A minibinder for a staphylococcal SRPBCC protein

A tryptophan, with two phenylalanines and a methionine for company, marks a hydrophobic patch on the target, an SRPBCC family protein from Staphylococcus chromogenes. An 82-residue helical minibinder was modelled against this site. All structures and outcomes described here were computed, and none was measured.

Target sequence: MLMEVQYSKTKTHAIQALTKTYETDIQTLFHYLSTNKGIQQWFPELSFDEDKLYFQLENQTPIAMHIWEYTKPTQIKFEWATGTVEMTLTALSPNETSLHLHESLPQTIEHLGMDFAGWQYKIDALKMLIEKGHMPNQSEFDFKARATQILDILKLK

Starting binder: GIEEKIEKARILREKAKKYPYKYLFEGVALLQYLLEIIPDSMKEERKEVRDMLEEALKRLRIYMMWPEGYKEADEERERAEQ

Modelled complex:
Amino acid sequence: MLMEVQYSKTKTHAIQALTKTYETDIQTLFHYLSTNKGIQQWFPELSFDEDKLYFQLENQTPIAMHIWEYTKPTQIKFEWATGTVEMTLTALSPNETSLHLHESLPQTIEHLGMDFAGWQYKIDALKMLIEKGHMPNQSEFDFKARATQILDILKLK
Amino acid sequence: GIEEKIEKARILREKAKKYPYKYLFEGVALLQYLLEIIPDSMKEERKEVRDMLEEALKRLRIYMMWPEGYKEADEERERAEQ
């Protein structure tokens, strides 16, 4: 029900590991994570083309990110602005699937807390989309407060 | 040619220091393209481009998750300069 989050650091990177359960089958959840039709419903700036993931903000030039690992229907791992995001799915039952998201970013970059908070928001929003059929109101999520909390936990500032 | 594109990337990098919303994405895309076309034998040019790309990607995070704050920062800087 609630998102479980674990934080850690290596010498060079900060890590968050998120776990969340979705009331859907593993194939449907993986479709939302790995296809244009799926991902654009909850993360519209992202798109897939050939073996890469692209980020495009409004009418800006798209930027490319490598897809490092892909195993349908259980795993996708990709480059994320000098770090990585890996999503792994486990079927708990025919209509209940667990998502584990592992994000690793260099410790020294600005706005690391905002990026971690953003992924937490996206993963929560995906649950609402799948289970309720609509996205939440983004303005109701306090990204700055969450980012500050995350940086305090990681002892980064 | 290659040299002209590298110079354009340098210019975009300088502009993006002040106005990242306007110039950072174009700069990143050009740098990624340059790494596709610069031969491995041009080691100094490849290193410069790779270094600029790494710098730019480190700055990219807020754009990817909170683009409104990024856009606001450009607008505030423009107002301050009049």

At the start, the binder's third helix laid Met64 and Met65 against that tryptophan, the target's Trp80. Its second helix ran along the target from Phe55 to Ala64. Each round edited the best binder so far, the running best, and was judged against it.

Round 1 added p.Gln32Phe, which was predicted to make binding weaker. In the binder's second helix, Gln32 had rested against the target's Ala64 and hydrogen-bonded to its backbone. A phenylalanine side chain cannot make that bond, a possible cause, although the variant could not be placed reliably enough to tell. The edit was dropped.

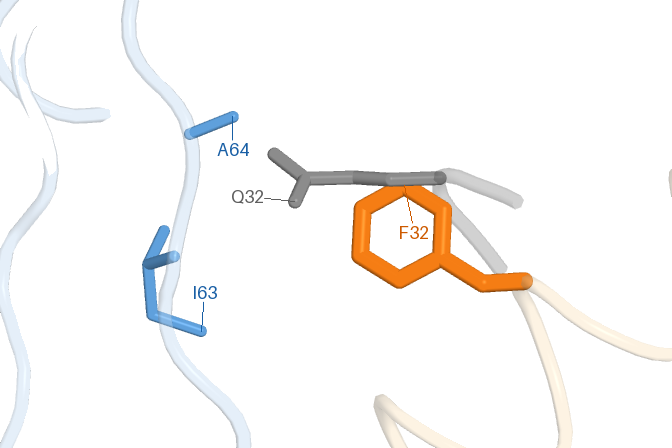
The p.Gln32Phe edit beside the target's Ile63 and Ala64, with the old side chain gray, the new one orange and target residues blue. The close-ups each come from a single predicted structure, whose polar contacts are dashed; a bond that most other predictions lack is treated as absent in the text.

In round 2, p.Ile62Ala + p.Met65Gln + p.Tyr70Phe shifted predicted binding favorably. In the third helix, binder position 62 traded contact with the target's His111 for Glu110. The new Gln65 kept methionine's target neighbors, Phe43, Trp80, Asp115, Gly118 and Trp119, bringing an amide to a partly polar pocket. Binder position 70 had no steady contact before or after. The contacts singled out no cause, and all three edits were carried forward.

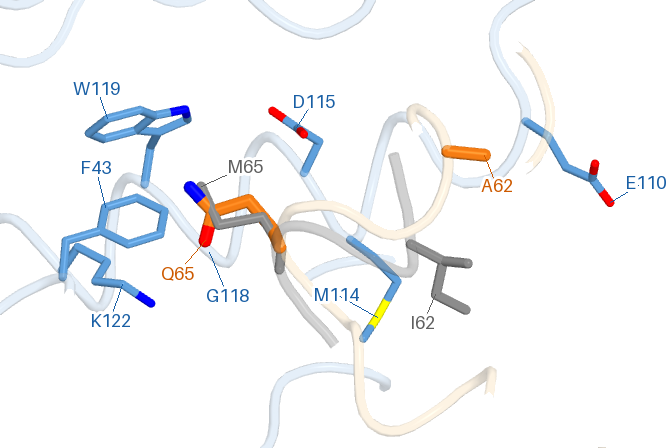
The p.Met65Gln and p.Ile62Ala edits among the target's Phe43, Glu110, Asp115 and Trp119.

Round 3 made one third-helix edit, p.Arg61Pro, which greatly strengthened predicted binding. The arginine had touched the target's Ala81 and formed a salt bridge with Glu79; proline sat against Ala81, Ile109 and Asp115. Its compact ring may have let the binder settle differently, since binder Glu26 gained hydrogen bonds to target Thr61, and binder Gln32 regained the backbone bond it had lost in round 2. The proline was kept.

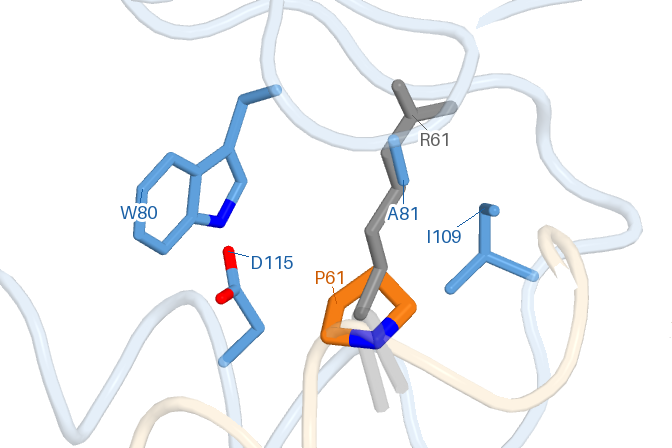
The p.Arg61Pro edit near the target's Trp80, Ala81, Ile109 and Asp115, with the old binder laid onto the new pose.

Round 4 tested p.Phe25Pro + p.Tyr63Leu + p.Trp66His, and the computed verdict was a gain. Binder Pro25 gave up the target's Phe55 and Leu57 but touched Gln60 and Ile63. Binder Leu63 reached target Phe55, whereas the tyrosine had lacked a steady partner. In the binder's loop, His66 lay against target Met114 and Phe143 and added a hydrogen bond to the Met114 backbone. Any of these could have helped, and all three joined the running best.

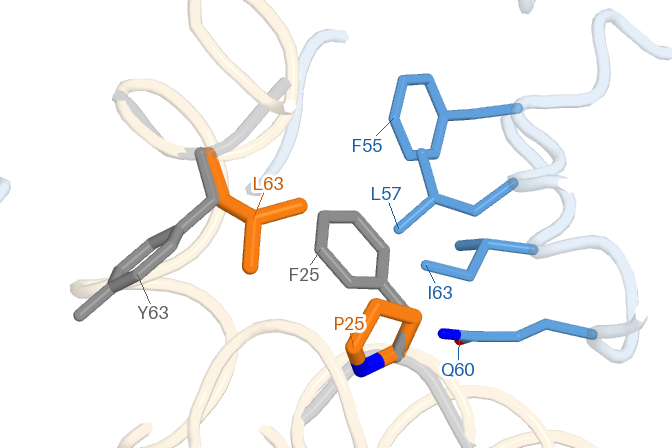
The p.Phe25Pro and p.Tyr63Leu edits with the target's Phe55, Leu57, Gln60 and Ile63.

Adding p.Leu57Tyr in round 5 was expected to make binding little different. Both side chains lay against the target's Ala81 and Thr82, so the larger ring apparently found nothing more to grip from this third-helix position. Leucine stayed.

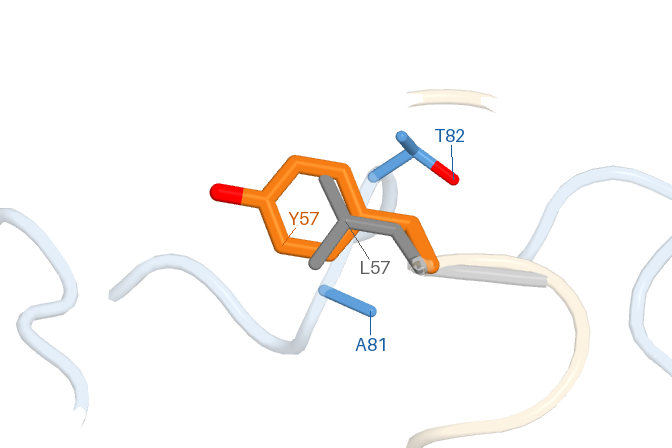
The p.Leu57Tyr edit beside the target's Ala81 and Thr82.

In round 6, p.Lys58Val, placed in the running best, left predicted binding about where it was. The side chain's contact moved from the target's Thr108 to Ile109, while the hydrogen bond to target Glu110 survived. That bond joined two backbones, which may explain the tolerance. The edit was not kept.

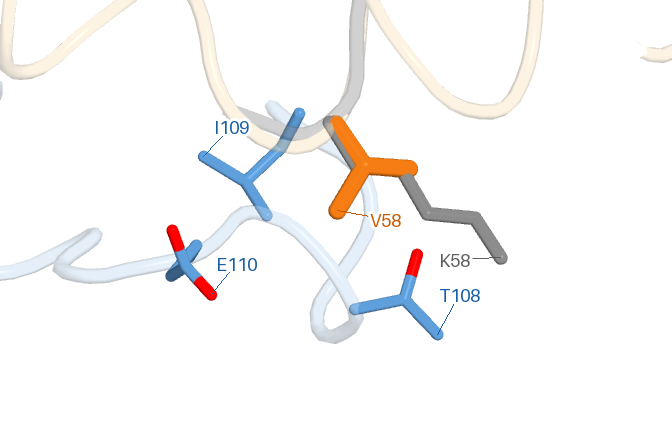
The p.Lys58Val edit against the target's Thr108, Ile109 and Glu110.

Round 7's combination, p.Lys22Glu + p.Gln32Arg + p.His66Gly, greatly weakened predicted binding. Binder position 22 still only grazed the target, and Arg32 added a salt bridge to target Glu79. Glycine, however, lost histidine's hold on target Met114 and Phe143 and may have loosened the loop. The binder also shifted, and its Glu26 lost both bonds to target Thr61. The set was discarded.

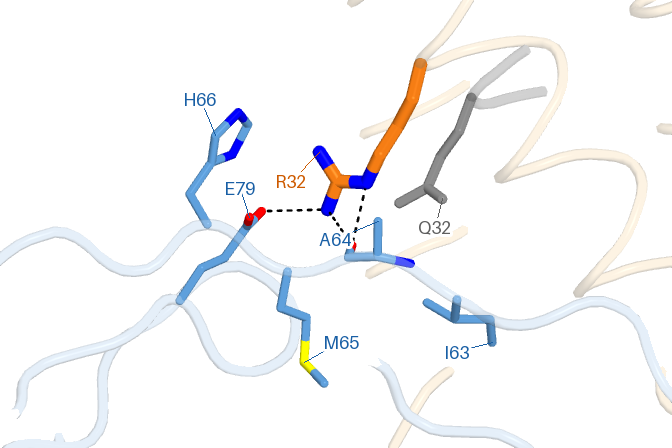
The p.Gln32Arg edit with the target's Ile63, Ala64 and Glu79.

Round 8 assessed p.Pro25Phe + p.Gln32Arg + p.His66Phe, for a predicted loss. Binder Phe25 reached the target's Phe55 and Leu57, and the arginine again paired with target Glu79. Binder Phe66 kept histidine's neighbors but could not hydrogen-bond to the target's Met114 backbone, and binder Glu26 again let go. Added packing perhaps failed to repay the lost bonds, and nothing was kept.

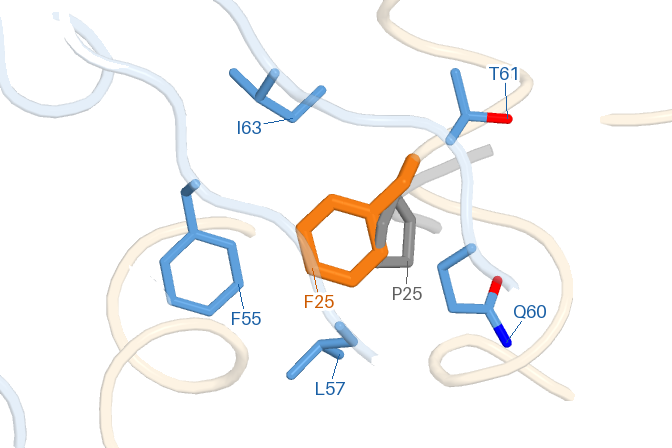
The p.Pro25Phe edit among the target's Phe55, Leu57, Thr61 and Ile63.

Adding p.Lys22Gln + p.Arg59Lys + p.Met64Tyr in round 9 was predicted to make binding much weaker. Binder Gln22 and Lys59 only brushed the target. Tyr64 retained the target's Phe55 and Trp80 but exchanged Met65 for Ala81, and the binder's second helix lost hydrogen bonds. A rigid ring may fit this patch less well than flexible methionine, though that edit was not tested alone. The running best stood.

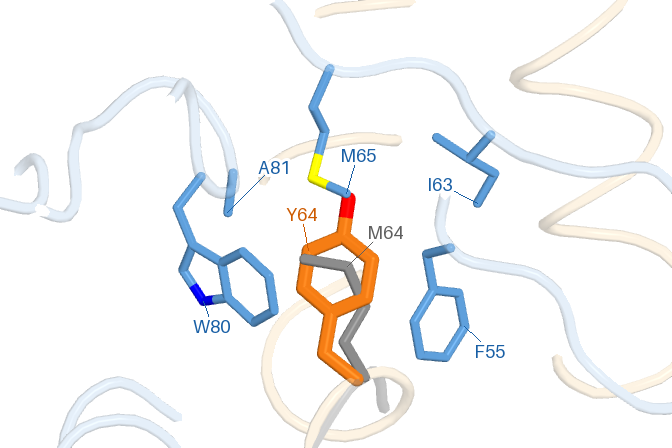
The p.Met64Tyr edit among the target's Phe55, Met65, Trp80 and Ala81.

In round 10, p.Gln65His left modelled binding about where it was. By then, binder Gln65 was hydrogen-bonding to the target's Asp115 and Lys122. Histidine occupied the same pocket, bonded to target Trp119 instead and touched Trp80, apparently an even trade. Glutamine stayed.

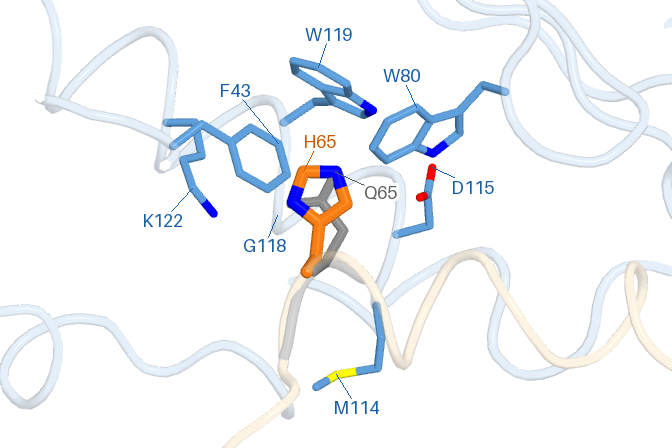
The p.Gln65His edit with the target's Trp80, Asp115, Trp119 and Lys122.

Three adjacent edits in round 11, p.Met64Pro + p.Gln65His + p.His66Phe, sharply weakened predicted binding. No dependable structure of the complex emerged, so the new contacts were unknown. Histidine alone had been tolerated, which cast suspicion on the other two: proline could have distorted the third helix while removing methionine's packing, and phenylalanine lacks the polar atoms for the loop's hydrogen bond. All were dropped.

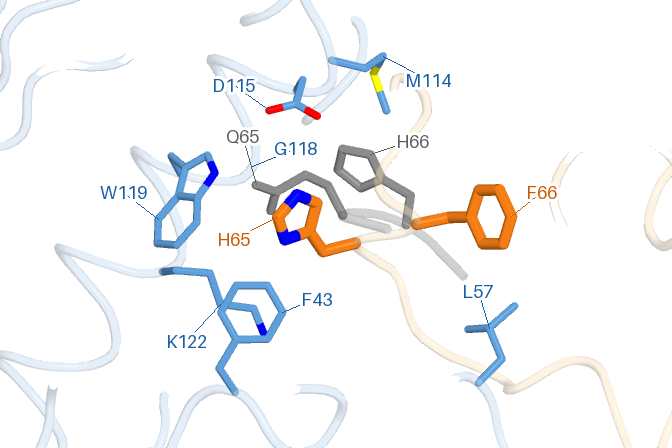
The p.Gln65His and p.His66Phe edits near the target's Phe43, Met114, Asp115 and Trp119.

Round 12 tested p.Gln65Leu, and the computed verdict was neutral. Leucine gave up both of glutamine's hydrogen bonds, yet nestled among the target's Phe43, Trp80, Asp115, Gly118, Trp119 and Lys122. Hydrophobic packing could apparently stand in for polar bonds here. The running best was unchanged.

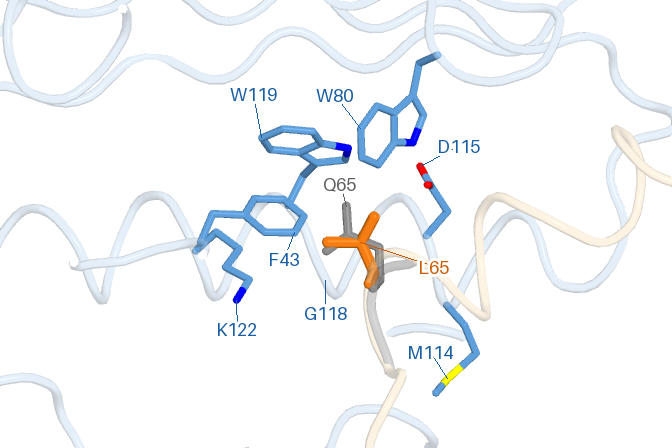
The p.Gln65Leu edit among the target's Phe43, Trp80, Trp119 and Lys122.

Adding p.Leu63Thr + p.Met64Val + p.Glu68Asp in round 13 was expected to make binding far weaker. Binder Thr63 scarcely reached the target's Phe55, and the valine lost target Met65 while picking up Phe43. Both new residues are short and beta-branched, a shape that helices tend to disfavor. Aspartate withdrew a negative charge from near target Glu45, but any relief was seemingly outweighed, and binder Glu26 lost its bonds too. The set was rejected.

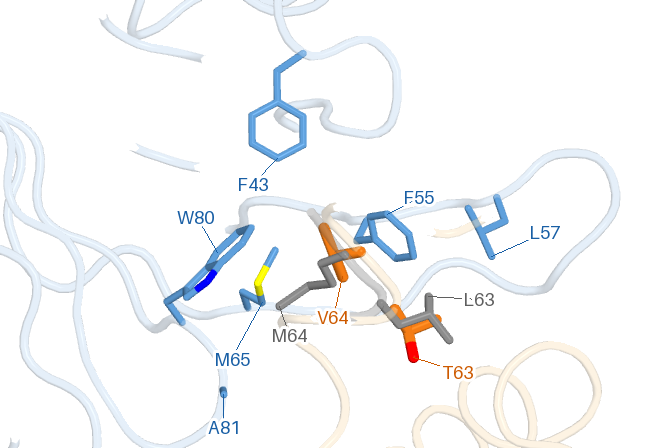
The p.Met64Val and p.Leu63Thr edits with the target's Phe43, Phe55, Met65 and Trp80.

In round 14, p.Tyr21Phe + p.Lys22Asn + p.Ala62Thr shifted predicted binding very unfavorably. Binder positions 21 and 22 kept their contacts, and Thr62 even gained hydrogen bonds to the target backbone at Glu110 and His111. These local contacts did not explain the result, although farther off, binder Pro25 and Glu26 both parted from target Gln60. None of the edits was retained.

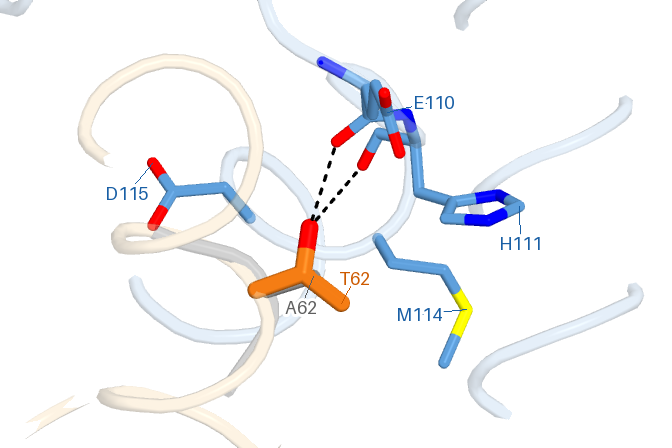
The p.Ala62Thr edit beside the target's Glu110, His111, Met114 and Asp115.

Spanning two helices, round 15's p.Tyr21Asn + p.Glu26Ala + p.Lys58Tyr greatly weakened modelled binding. Asparagine lost the aromatic ring's contact with target Leu57, and alanine could not make glutamate's bonds to target Thr61. The new tyrosine spread over the target's Thr82, Pro106 and Ile109, apparently without making up for the second helix's losses. The running best held.

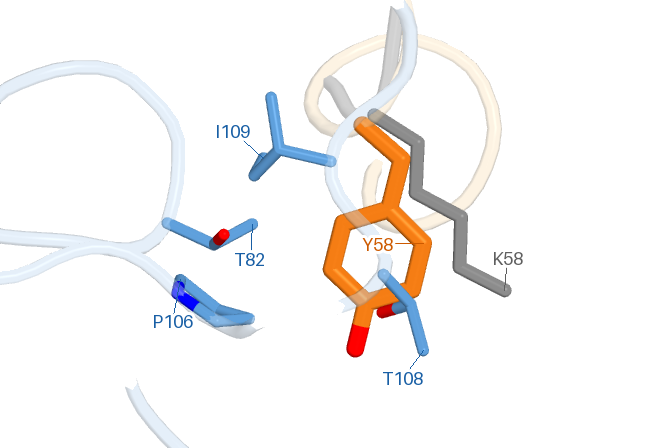
The p.Lys58Tyr edit with the target's Thr82, Pro106, Thr108 and Ile109.

Round 16 assessed p.Leu60Met + p.Gln65Tyr + p.Pro67Lys, for a large predicted loss. Methionine added contact with the target's Phe55, and lysine formed a salt bridge with its Glu45. Binder Tyr65 bonded to target Trp119 but lost Phe43 and the bonds to Asp115 and Lys122, while second-helix contacts also slipped. Tyrosine may have been too long for the pocket. The set was discarded.

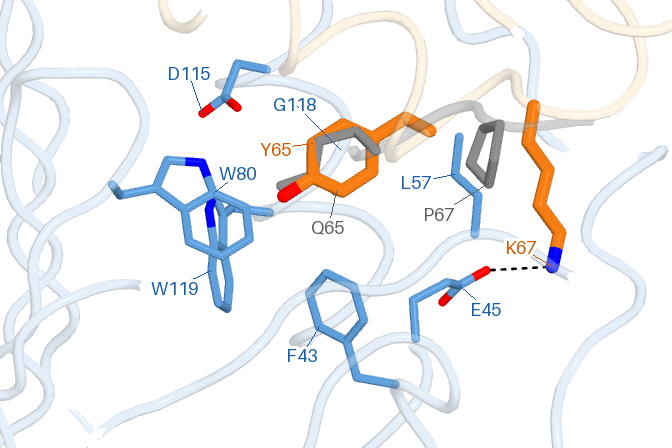
The p.Gln65Tyr and p.Pro67Lys edits among the target's Phe43, Glu45, Leu57 and Trp119.

Adding p.Glu26Asn + p.Lys58Asn + p.Gln65Tyr in round 17 was predicted to make binding much weaker. The shorter binder Asn26 still bonded to target Thr61, but no longer to its backbone, while binder Asn58 gained a bond to target Thr82. Tyrosine left the pocket for the target's Phe143, and the binder's neighboring His66 lost its hydrogen bond. This again suggested a poor fit for tyrosine without isolating it, and the edits were dropped.

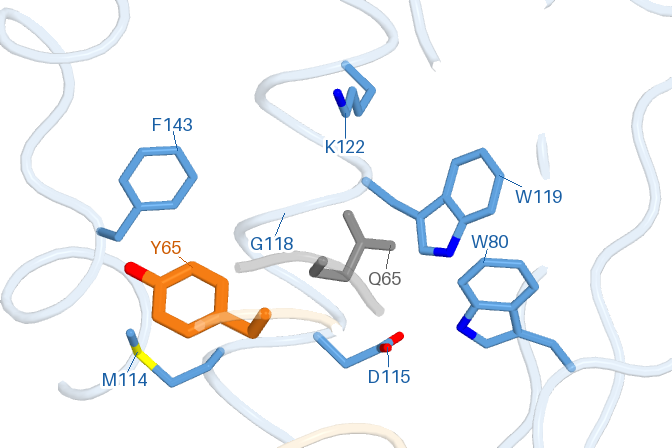
The p.Gln65Tyr edit with the target's Trp80, Asp115, Trp119 and Phe143.

The best design overall was the one from round 4, predicted to bind far better than the start. It carried p.Phe25Pro + p.Arg61Pro + p.Ile62Ala + p.Tyr63Leu + p.Met65Gln + p.Trp66His + p.Tyr70Phe.

Final binder: GIEEKIEKARILREKAKKYPYKYLPEGVALLQYLLEIIPDSMKEERKEVRDMLEEALKRLPALMQHPEGFKEADEERERAEQ

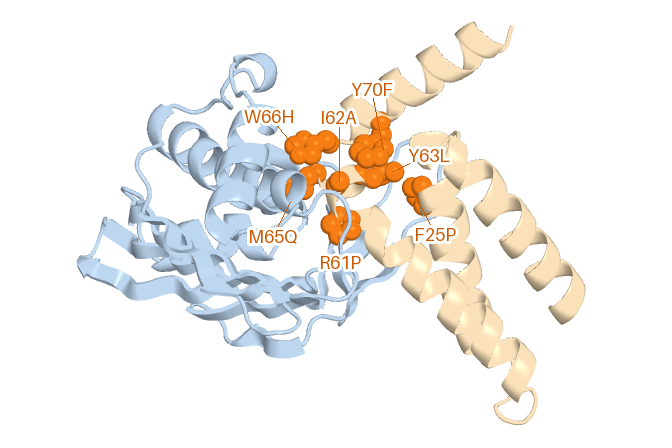
The whole final complex, with the target pale blue, the binder pale orange and side chains that differ from the start as orange spheres.

The predictions favored a compact proline at binder position 61, against the target's Ala81, Ile109 and Asp115, the only gain traced to a single edit. Binder position 65 accepted glutamine, histidine or leucine in the pocket by target Trp119, and positions 57 and 58 each tolerated a swap. On the less certain evidence of combined edits, the predictions favored binder Leu63 and Met64 on the hydrophobic patch around target Phe55, and binder His66 bonded to the target's Met114 backbone.

Along the second helix, they favored side chains that hydrogen-bond to the target's backbone: binder Gln32 to Ala64, and binder Glu26 to Thr61, a link that many poorer variants lost. They disfavored phenylalanine at binder position 32 and combinations that replaced its Met64 or His66 or put tyrosine at 65, even where a new salt bridge formed elsewhere.